The target is a DUF6293 domain-containing protein from Sulfolobus.

Target sequence: MEKMLEDRYIKEDFWLSGAAKYLISLYRLGGESNARKLIDYMSEHYGTSHTSFYSLTPVLKEKGYIEVIEDGRKKIVKLTDKGKKIAEKLSQFADEL

Starting nanobody, numbered sequentially rather than by an antibody scheme: QVQLVESGGRLVQTGGSLRLSCAASGDTFSIKLMGWFRQAPGKEREFVAAIFWKSGGTYYADSVAGRFTISRDNAKNTVALQMNSLKPEDTAIYYCAALDKDNRGLTPNYWGQGTQVTVSS

In silico complex, binder last:
Amino acid sequence: MEKMLEDRYIKEDFWLSGAAKYLISLYRLGGESNARKLIDYMSEHYGTSHTSFYSLTPVLKEKGYIEVIEDGRKKIVKLTDKGKKIAEKLSQFADEL
Amino acid sequence: QVQLVESGGRLVQTGGSLRLSCAASGDTFSIKLMGWFRQAPGKEREFVAAIFWKSGGTYYADSVAGRFTISRDNAKNTVALQMNSLKPEDTAIYYCAALDKDNRGLTPNYWGQGTQVTVSS
Repeated sequence: MEKMLEDRYIKEDFWLSGAAKYLISLYRLGGESNARKLIDYMSEHYGTSHTSFYSLTPVLKEKGYIEVIEDGRKKIVKLTDKGKKIAEKLSQFADEL
Repeated sequence: QVQLVESGGRLVQTGGSLRLSCAASGDTFSIKLMGWFRQAPGKEREFVAAIFWKSGGTYYADSVAGRFTISRDNAKNTVALQMNSLKPEDTAIYYCAALDKDNRGLTPNYWGQGTQVTVSS
């Protein structure tokens, strides 16, 4: 049990940071996504936990890489122009890996 | 097999510059990517910069972009990290790492033992 849980969470600290995986995922989804779709994509492609989405969103917003639009119960995340440029570069890095 | 040896870590003042070097020996033609990671006390090891062996493409963590430059000296099988405009938050043990061209995972195949960089105010 404990070893399996460790194996699930060990992969987060190498060539692509959690923030990089977030931005790449949003970029590959077309630069805009609702929270659930982005969380599911990150989980499927990078094994990222949904907790990482919630911890990273305010940081990336403060850095000017994303905008967060709340419409009632929905949360929409969108890359800024600054965020698109960085996400494109990170996507190139990820593709070359 | 590849061995990595870092050098150049030392105490510097805020705003200063420092150059780290990583010498690779052994079967270096198998290397796809070399880079630098760092680990500050009480924090997880984090990516700093990488350079692809074949293309020469370089990539940087956001926190160091514009301040740090990674480069490779093909004649000496070394990778260097030029660190400018150093800040106290850059204080860490810096590790050289390499990824083998046949590795399907993202875990570096090879790690150096680390070199300490301390940035004082």

All structures and outcomes here are computed predictions, and none has been tested by experiment.

Trial 1 makes the changes F52I and G105N in the binder. F52, in CDR2, rests against the target's F93, E96 and L97, while G105, in CDR3, makes no lasting contact. The variant is predicted to engage the target far less strongly than the starting design, which remains the working design. It has no reliable modelled pose. Isoleucine may be a poor substitute for a flat ring against F93, but the change at 105 could also be responsible.

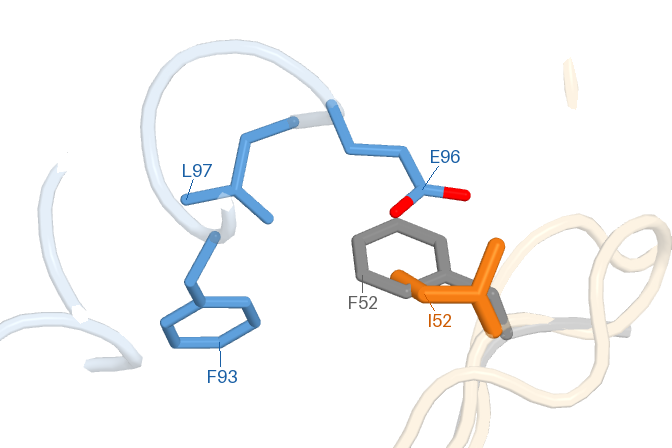
F52I laid onto the earlier pose beside target F93, E96 and L97, with the old side chain gray, the new one orange and target residues blue. Dashes in these pictures mark polar contacts in a single prediction; only those that persist from model to model count as bonds in the text.

Trial 2 tries K32T and L33M in CDR1. K32 hydrogen-bonds to the backbone of target E96 and L97 and leans on L97, and L33 touches target W15. Predicted binding falls sharply, and both changes are dropped. The variant cannot be placed with confidence. Threonine may be too short to reach the end of the target chain, or flexible methionine may fit W15 less well than leucine.

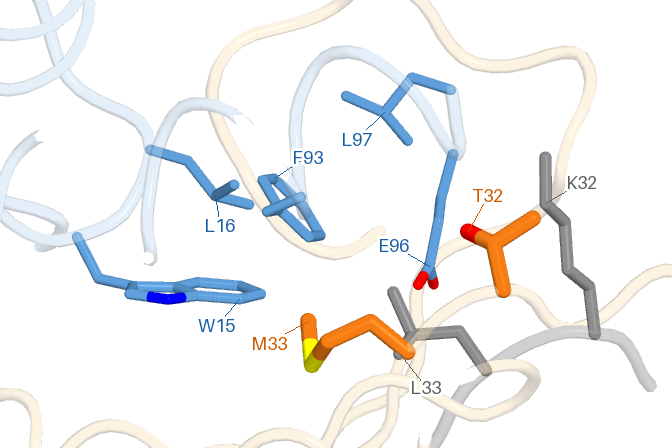
K32T and L33M with target W15, L16, F93, E96 and L97.

Trial 3 introduces G57N in CDR2 and T107R in CDR3. G57 has no steady partner, and T107 lies against target F14. The variant shows improved predicted binding and becomes the working design. N57 now hydrogen-bonds to target E96, and R107 keeps the contact with F14, although the binder's K32 loses its bond to the E96 backbone. An added donor for a carboxylate and a long, positive side chain near an acidic stretch of the target are both plausible gains, and the trial cannot separate them.

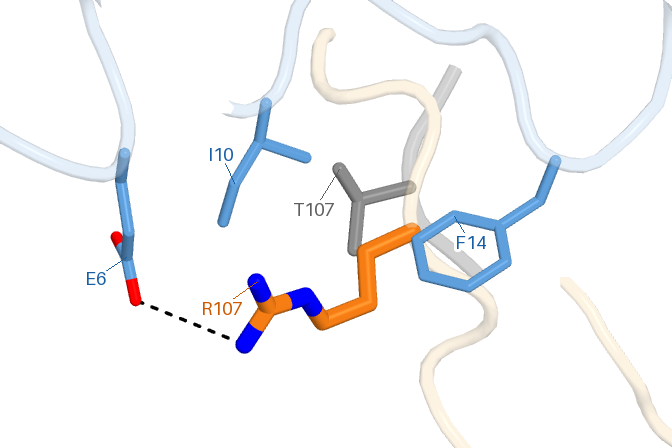
T107R with target E6, I10 and F14.

Trial 4 combines Y59V and L106G. The binder's Y59, in CDR2, lies along target K89, Q92 and F93 and hydrogen-bonds to E96. Its L106, in CDR3, touches target D13 and bonds to W15 through its backbone. This variant is expected to engage much less strongly than the working design and is set aside. V59 reaches only F93, G106 keeps only the backbone bond, and the binder's F47 loses touch with F93. Shrinking both side chains probably leaves too much of the target uncovered.

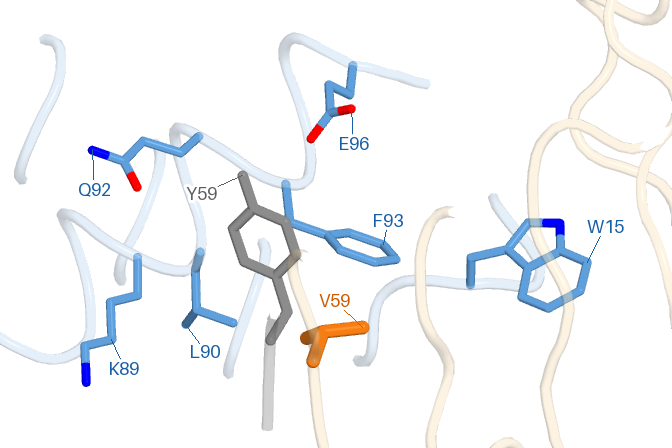
Y59V with target W15, K89, L90, Q92, F93 and E96.

Trial 5 pairs K32T with R107F. In the working design, K32 touches target L97 and bonds to its backbone, and R107 lies on target F14. Modelled binding is reduced, so neither change is kept. T32 has no steady contact, F107 still meets F14, and the binder's L33 gains contact with F93. Both changes remove a positive charge near acidic parts of the target, which may explain the loss. Because K32T allows a pose here, L33M looks the more suspect change in trial 2, though the backgrounds differ.

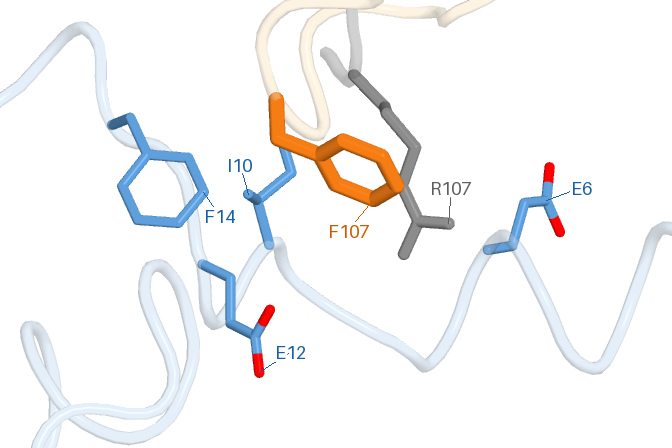
R107F with target E6, I10, E12 and F14.

Trial 6 makes G35M and N57Y. The binder's G35, in CDR1, only grazes target W15, and N57 hydrogen-bonds to target E96. The variant shows greatly reduced predicted binding and is discarded. No dependable pose emerges. Glycine's lack of a side chain may leave room for the tryptophan that methionine would take away, while tyrosine may be too large to reproduce the bond to E96.

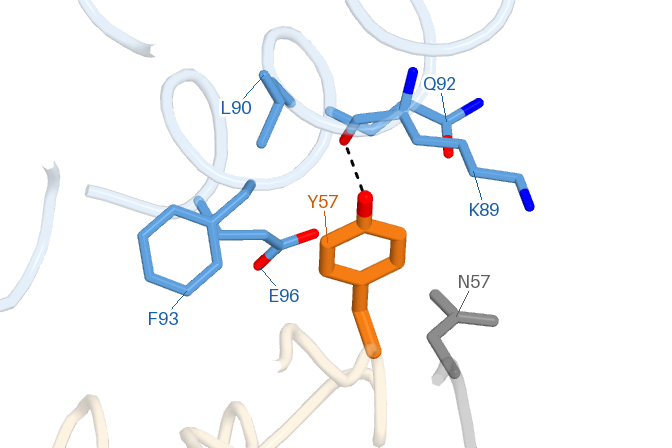
N57Y with target K89, L90, Q92, F93 and E96.

Trial 7 tests L33P and F52Q, replacing the binder's leucine against target W15 and its ring against target F93, E96 and L97. The variant is predicted to engage far less strongly, and the working design stands. Its position on the target is uncertain. Proline could distort the CDR1 backbone, and glutamine puts a polar group against a largely hydrophobic patch, so either might do harm.

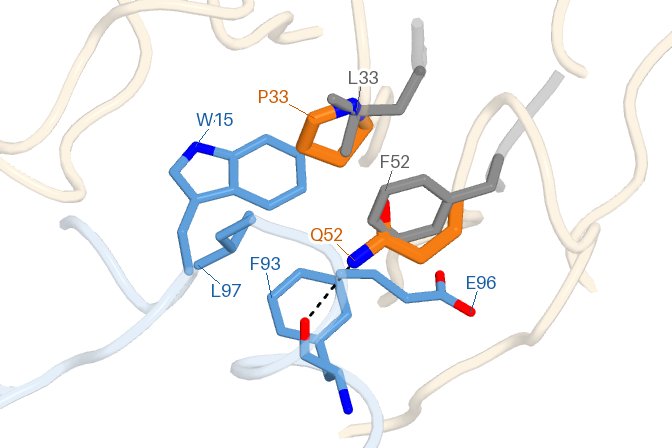
F52Q and L33P with target W15, F93, E96 and L97.

Trial 8 brings in K32L and F52Y. Both original binder residues touch target L97, with K32 also bonding to its backbone and F52 extending over F93 and E96. Computed binding drops steeply, and the pair is rejected. There is no trustworthy pose to inspect. Leucine cannot make lysine's side-chain hydrogen bond, and tyrosine adds a hydroxyl that must be accommodated, but their separate costs are unknown.

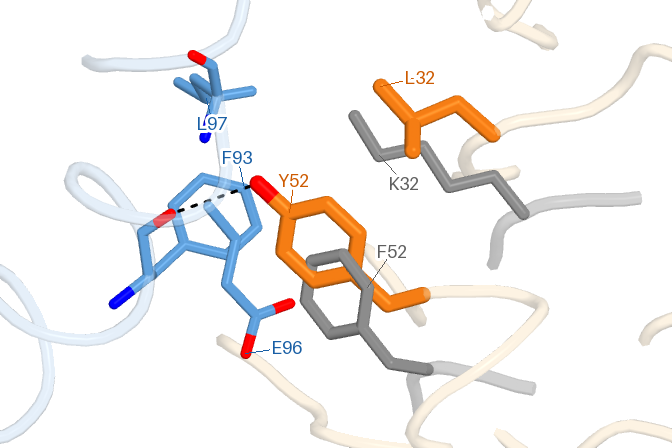
F52Y and K32L with target F93, E96 and L97.

Trial 9 changes neighbours in CDR2, with N57K and T58Y. N57 bonds to target E96, and T58 just brushes target K89. The variant shows reduced predicted binding and is not carried forward. K57 forms a salt bridge with E96, while Y58 finds no steady partner. Elsewhere, the binder's K32 regains its bond to the E96 backbone, L33 meets F93, and R45 pairs with D13. However, its S55 loses a bond to E96, F52 leaves L97, and Y59 leaves K89. New salt bridges apparently do not make up for a disturbed CDR2 fit.

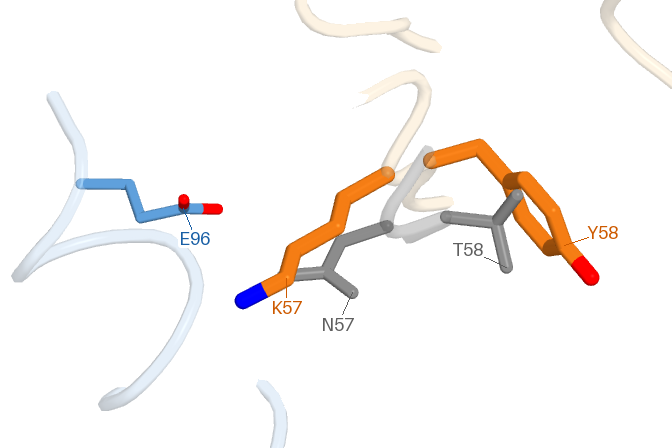
N57K and T58Y with target E96.

Trial 10 makes L33I and L99F. These binder leucines, in CDR1 and CDR3, both touch target W15. The variant is expected to engage much less strongly, so both leucines stay. It yields no convincing pose. Both replacements are hydrophobic, which suggests that shape matters around W15: isoleucine branches closer to the backbone, and phenylalanine needs more room.

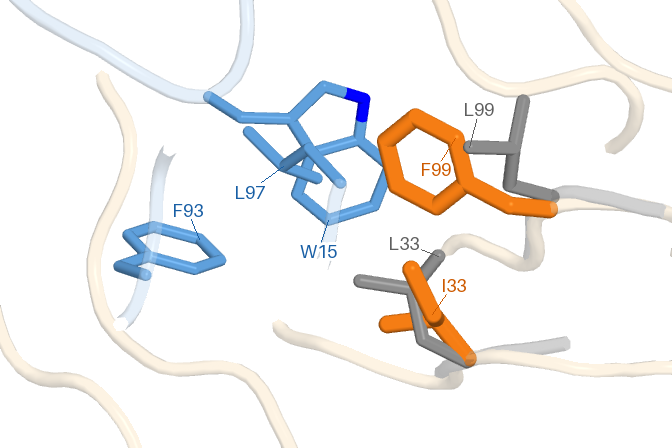
L33I and L99F laid onto the earlier pose, with target W15, F93 and L97.

Trial 11 tries L33Y and Y59T. The binder's L33 sits against target W15, while Y59 spans target K89, Q92 and F93 and bonds to E96. Predicted binding is greatly reduced, and the working design is retained. The complex is too uncertain to read contacts from. Tyrosine at 33 may crowd W15, and threonine at 59 offers a hydroxyl but probably lacks the reach to use it.

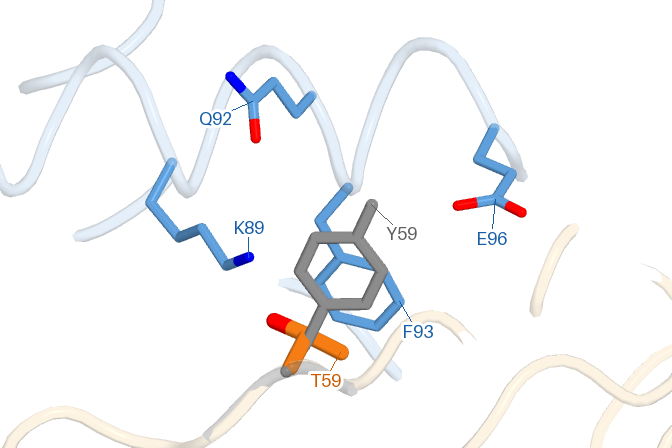
Y59T laid onto the earlier pose, with target K89, Q92, F93 and E96.

Trial 12 enlarges the CDR2 rings with F52Y and Y59W. F52 covers target F93, E96 and L97, and Y59 covers K89, Q92 and F93 while bonding to E96. The variant shows much weaker modelled binding and is dropped. Y52 keeps the old contacts and adds hydrogen bonds to the backbone of F93 and L97, but W59 retains only F93. The binder's L106 gains a backbone-to-backbone bond with W15, and its K32 no longer rests on L97. The losses at 59 are the most visible explanation, though F52Y is not cleared.

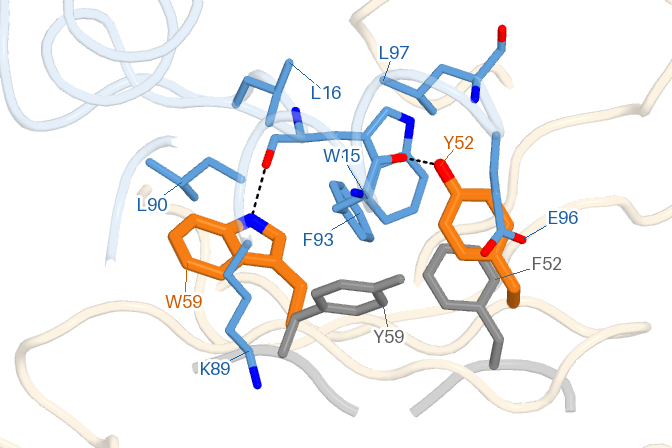
Y59W and F52Y with target W15, L16, K89, L90, F93, E96 and L97.

Trial 13 combines L33Y with R107K, at binder positions that touch target W15 and F14 respectively. The variant is predicted to engage far less strongly and is set aside. It settles into no credible pose. Lysine preserves the charge at 107, and L33Y also appears in the poorly placed variant of trial 11, so crowding at 33 is the likelier cause, without being isolated.

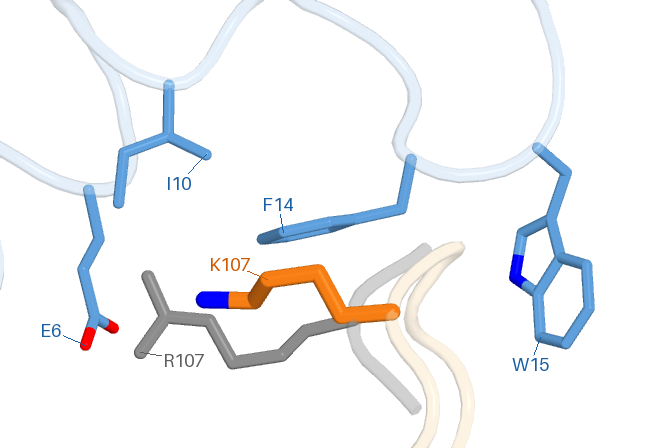
R107K laid onto the earlier pose, with target E6, I10, F14 and W15.

Trial 14 introduces charges with Y59D and L106R. Y59 lies along the target helix from K89 to E96, and L106 touches target D13 and bonds to W15 by its backbone. Computed binding falls a long way, and neither change survives. The pose shifts, leaving D59 touching only F93, while R106 keeps the backbone bond and meets L97. The binder's L33 gains F93, but F47 loses it and K32 comes off L97. Aspartate may be repelled by E96, yet valine and tryptophan lose the same contacts, pointing to tyrosine's particular shape and reach.

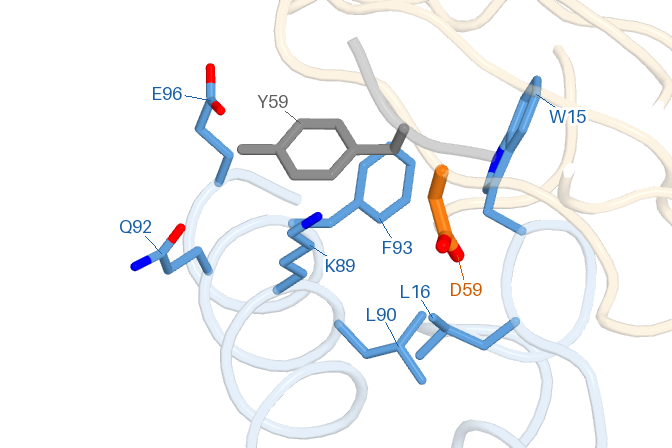
Y59D with target W15, L16, K89, L90, Q92, F93 and E96.

Trial 15 makes F52H and S55L in CDR2. F52 rests on target F93, E96 and L97, and S55 hydrogen-bonds to E96. The variant shows reduced predicted binding, leaving the working design in place. H52 touches only E96, and L55 hardly reaches it. The binder's L33 picks up F93, while its K32 loses contact with L97. The smaller, polar ring seems to cover the hydrophobic patch less well, and leucine has no hydroxyl to offer E96.

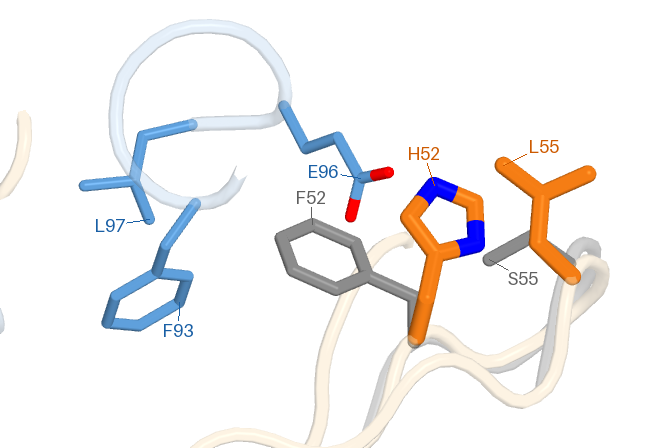
F52H and S55L with target F93, E96 and L97.

Trial 16 pairs F52W with L106I. The binder's F52 sits on target F93, E96 and L97, and its L106 lies beside target D13 with a backbone bond to W15. The variant is expected to engage much less strongly and is rejected. The predicted placement is unreliable. Tryptophan may overfill the space at 52, or isoleucine's branching may disturb the CDR3 backbone.

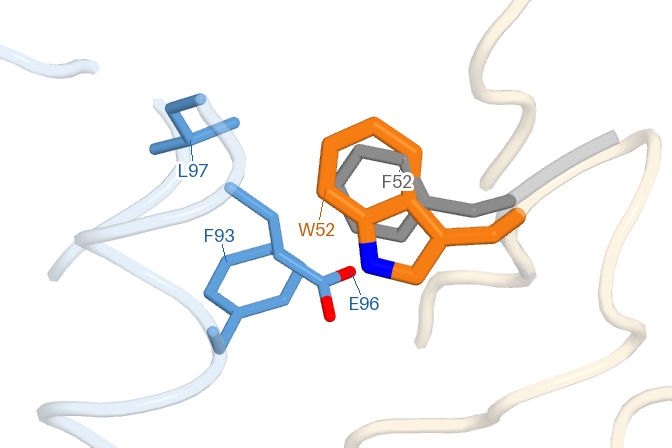
F52W with target F93, E96 and L97.

Trial 17 makes L99N and D100V in CDR3. L99 touches target W15, and D100 has no regular contact. Predicted binding improves, and this variant becomes the working design. N99 still lies against W15 and now hydrogen-bonds to it, while V100 stays off the target. The binder's A97 gains contact with W15, L106 with F14, and R45 forms a salt bridge with D13, although K32 no longer rests on L97. A compact polar group may suit the edge of the tryptophan better than leucine or phenylalanine. Removing the negative charge at 100 could also help against this acidic surface, so the credit cannot be divided.

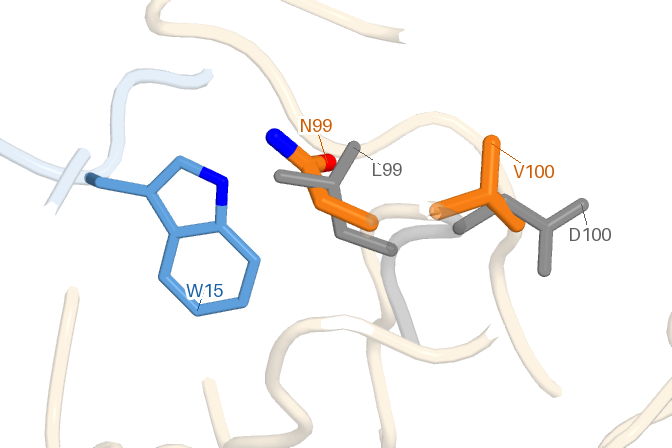
L99N and D100V with target W15.

Trial 18 tests K32E and G35I in CDR1. K32 now only skims target E96 and L97, and G35 is barely in reach of target W15. The variant shows greatly reduced predicted binding and is discarded. No well-defined pose results. Glutamate may be repelled by E96, and isoleucine, like methionine earlier, may take up space that W15 needs.

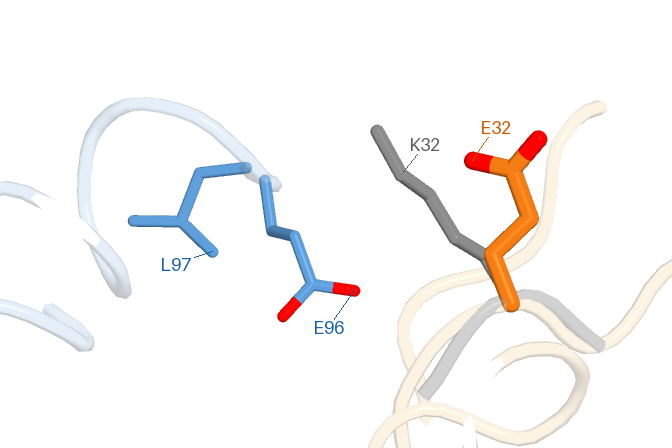
K32E laid onto the earlier pose, with target E96 and L97.

The best design overall is that of trial 17, carrying G57N, T107R, L99N and D100V. It is predicted to bind far better than the start, with moderate confidence in the modelled interface.

Final sequence: QVQLVESGGRLVQTGGSLRLSCAASGDTFSIKLMGWFRQAPGKEREFVAAIFWKSGNTYYADSVAGRFTISRDNAKNTVALQMNSLKPEDTAIYYCAANVKDNRGLRPNYWGQGTQVTVSS

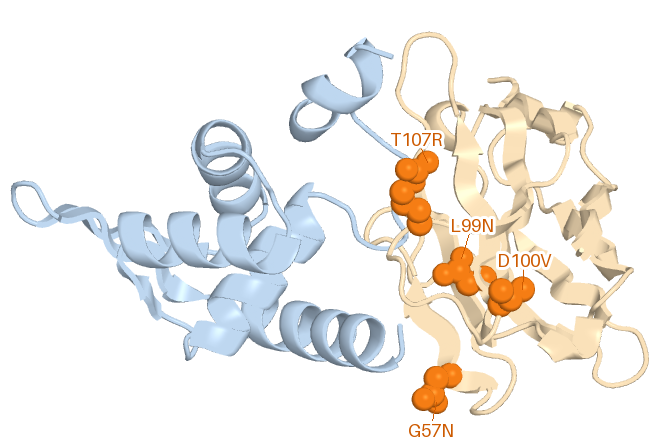
The final complex, with the target pale blue, the binder pale orange and side chains that differ from the start as orange spheres.

The predictions favor a binder that grips both the target's loop at F14 and W15 and its chain end around F93, E96 and L97. Target W15 wants a close, mostly hydrophobic cradle, supplied by the binder's L33, F37, F47, A50, A97 and P108, with N99 adding a hydrogen bond and G35 apparently leaving room. Binder L106 bonds to the W15 backbone and covers target F14, Y46 and L97. Around target F93, the favored binder rings are phenylalanine at 52 and tyrosine at 59, and target E96 takes neutral donors from the binder's S55, N57 and Y59. Positive side chains suit the acidic rim, where binder R45 pairs with target D13 and R107 with E12.

The predictions argue against added bulk at binder positions 35 and 99, replacing L33, F52, Y59 or L106 even with similar residues, and placing negative charge near target E96. Since every change came with a partner, these preferences are inferences, firmest at 33, 52 and 59, where varied replacements all accompanied weaker predicted binding.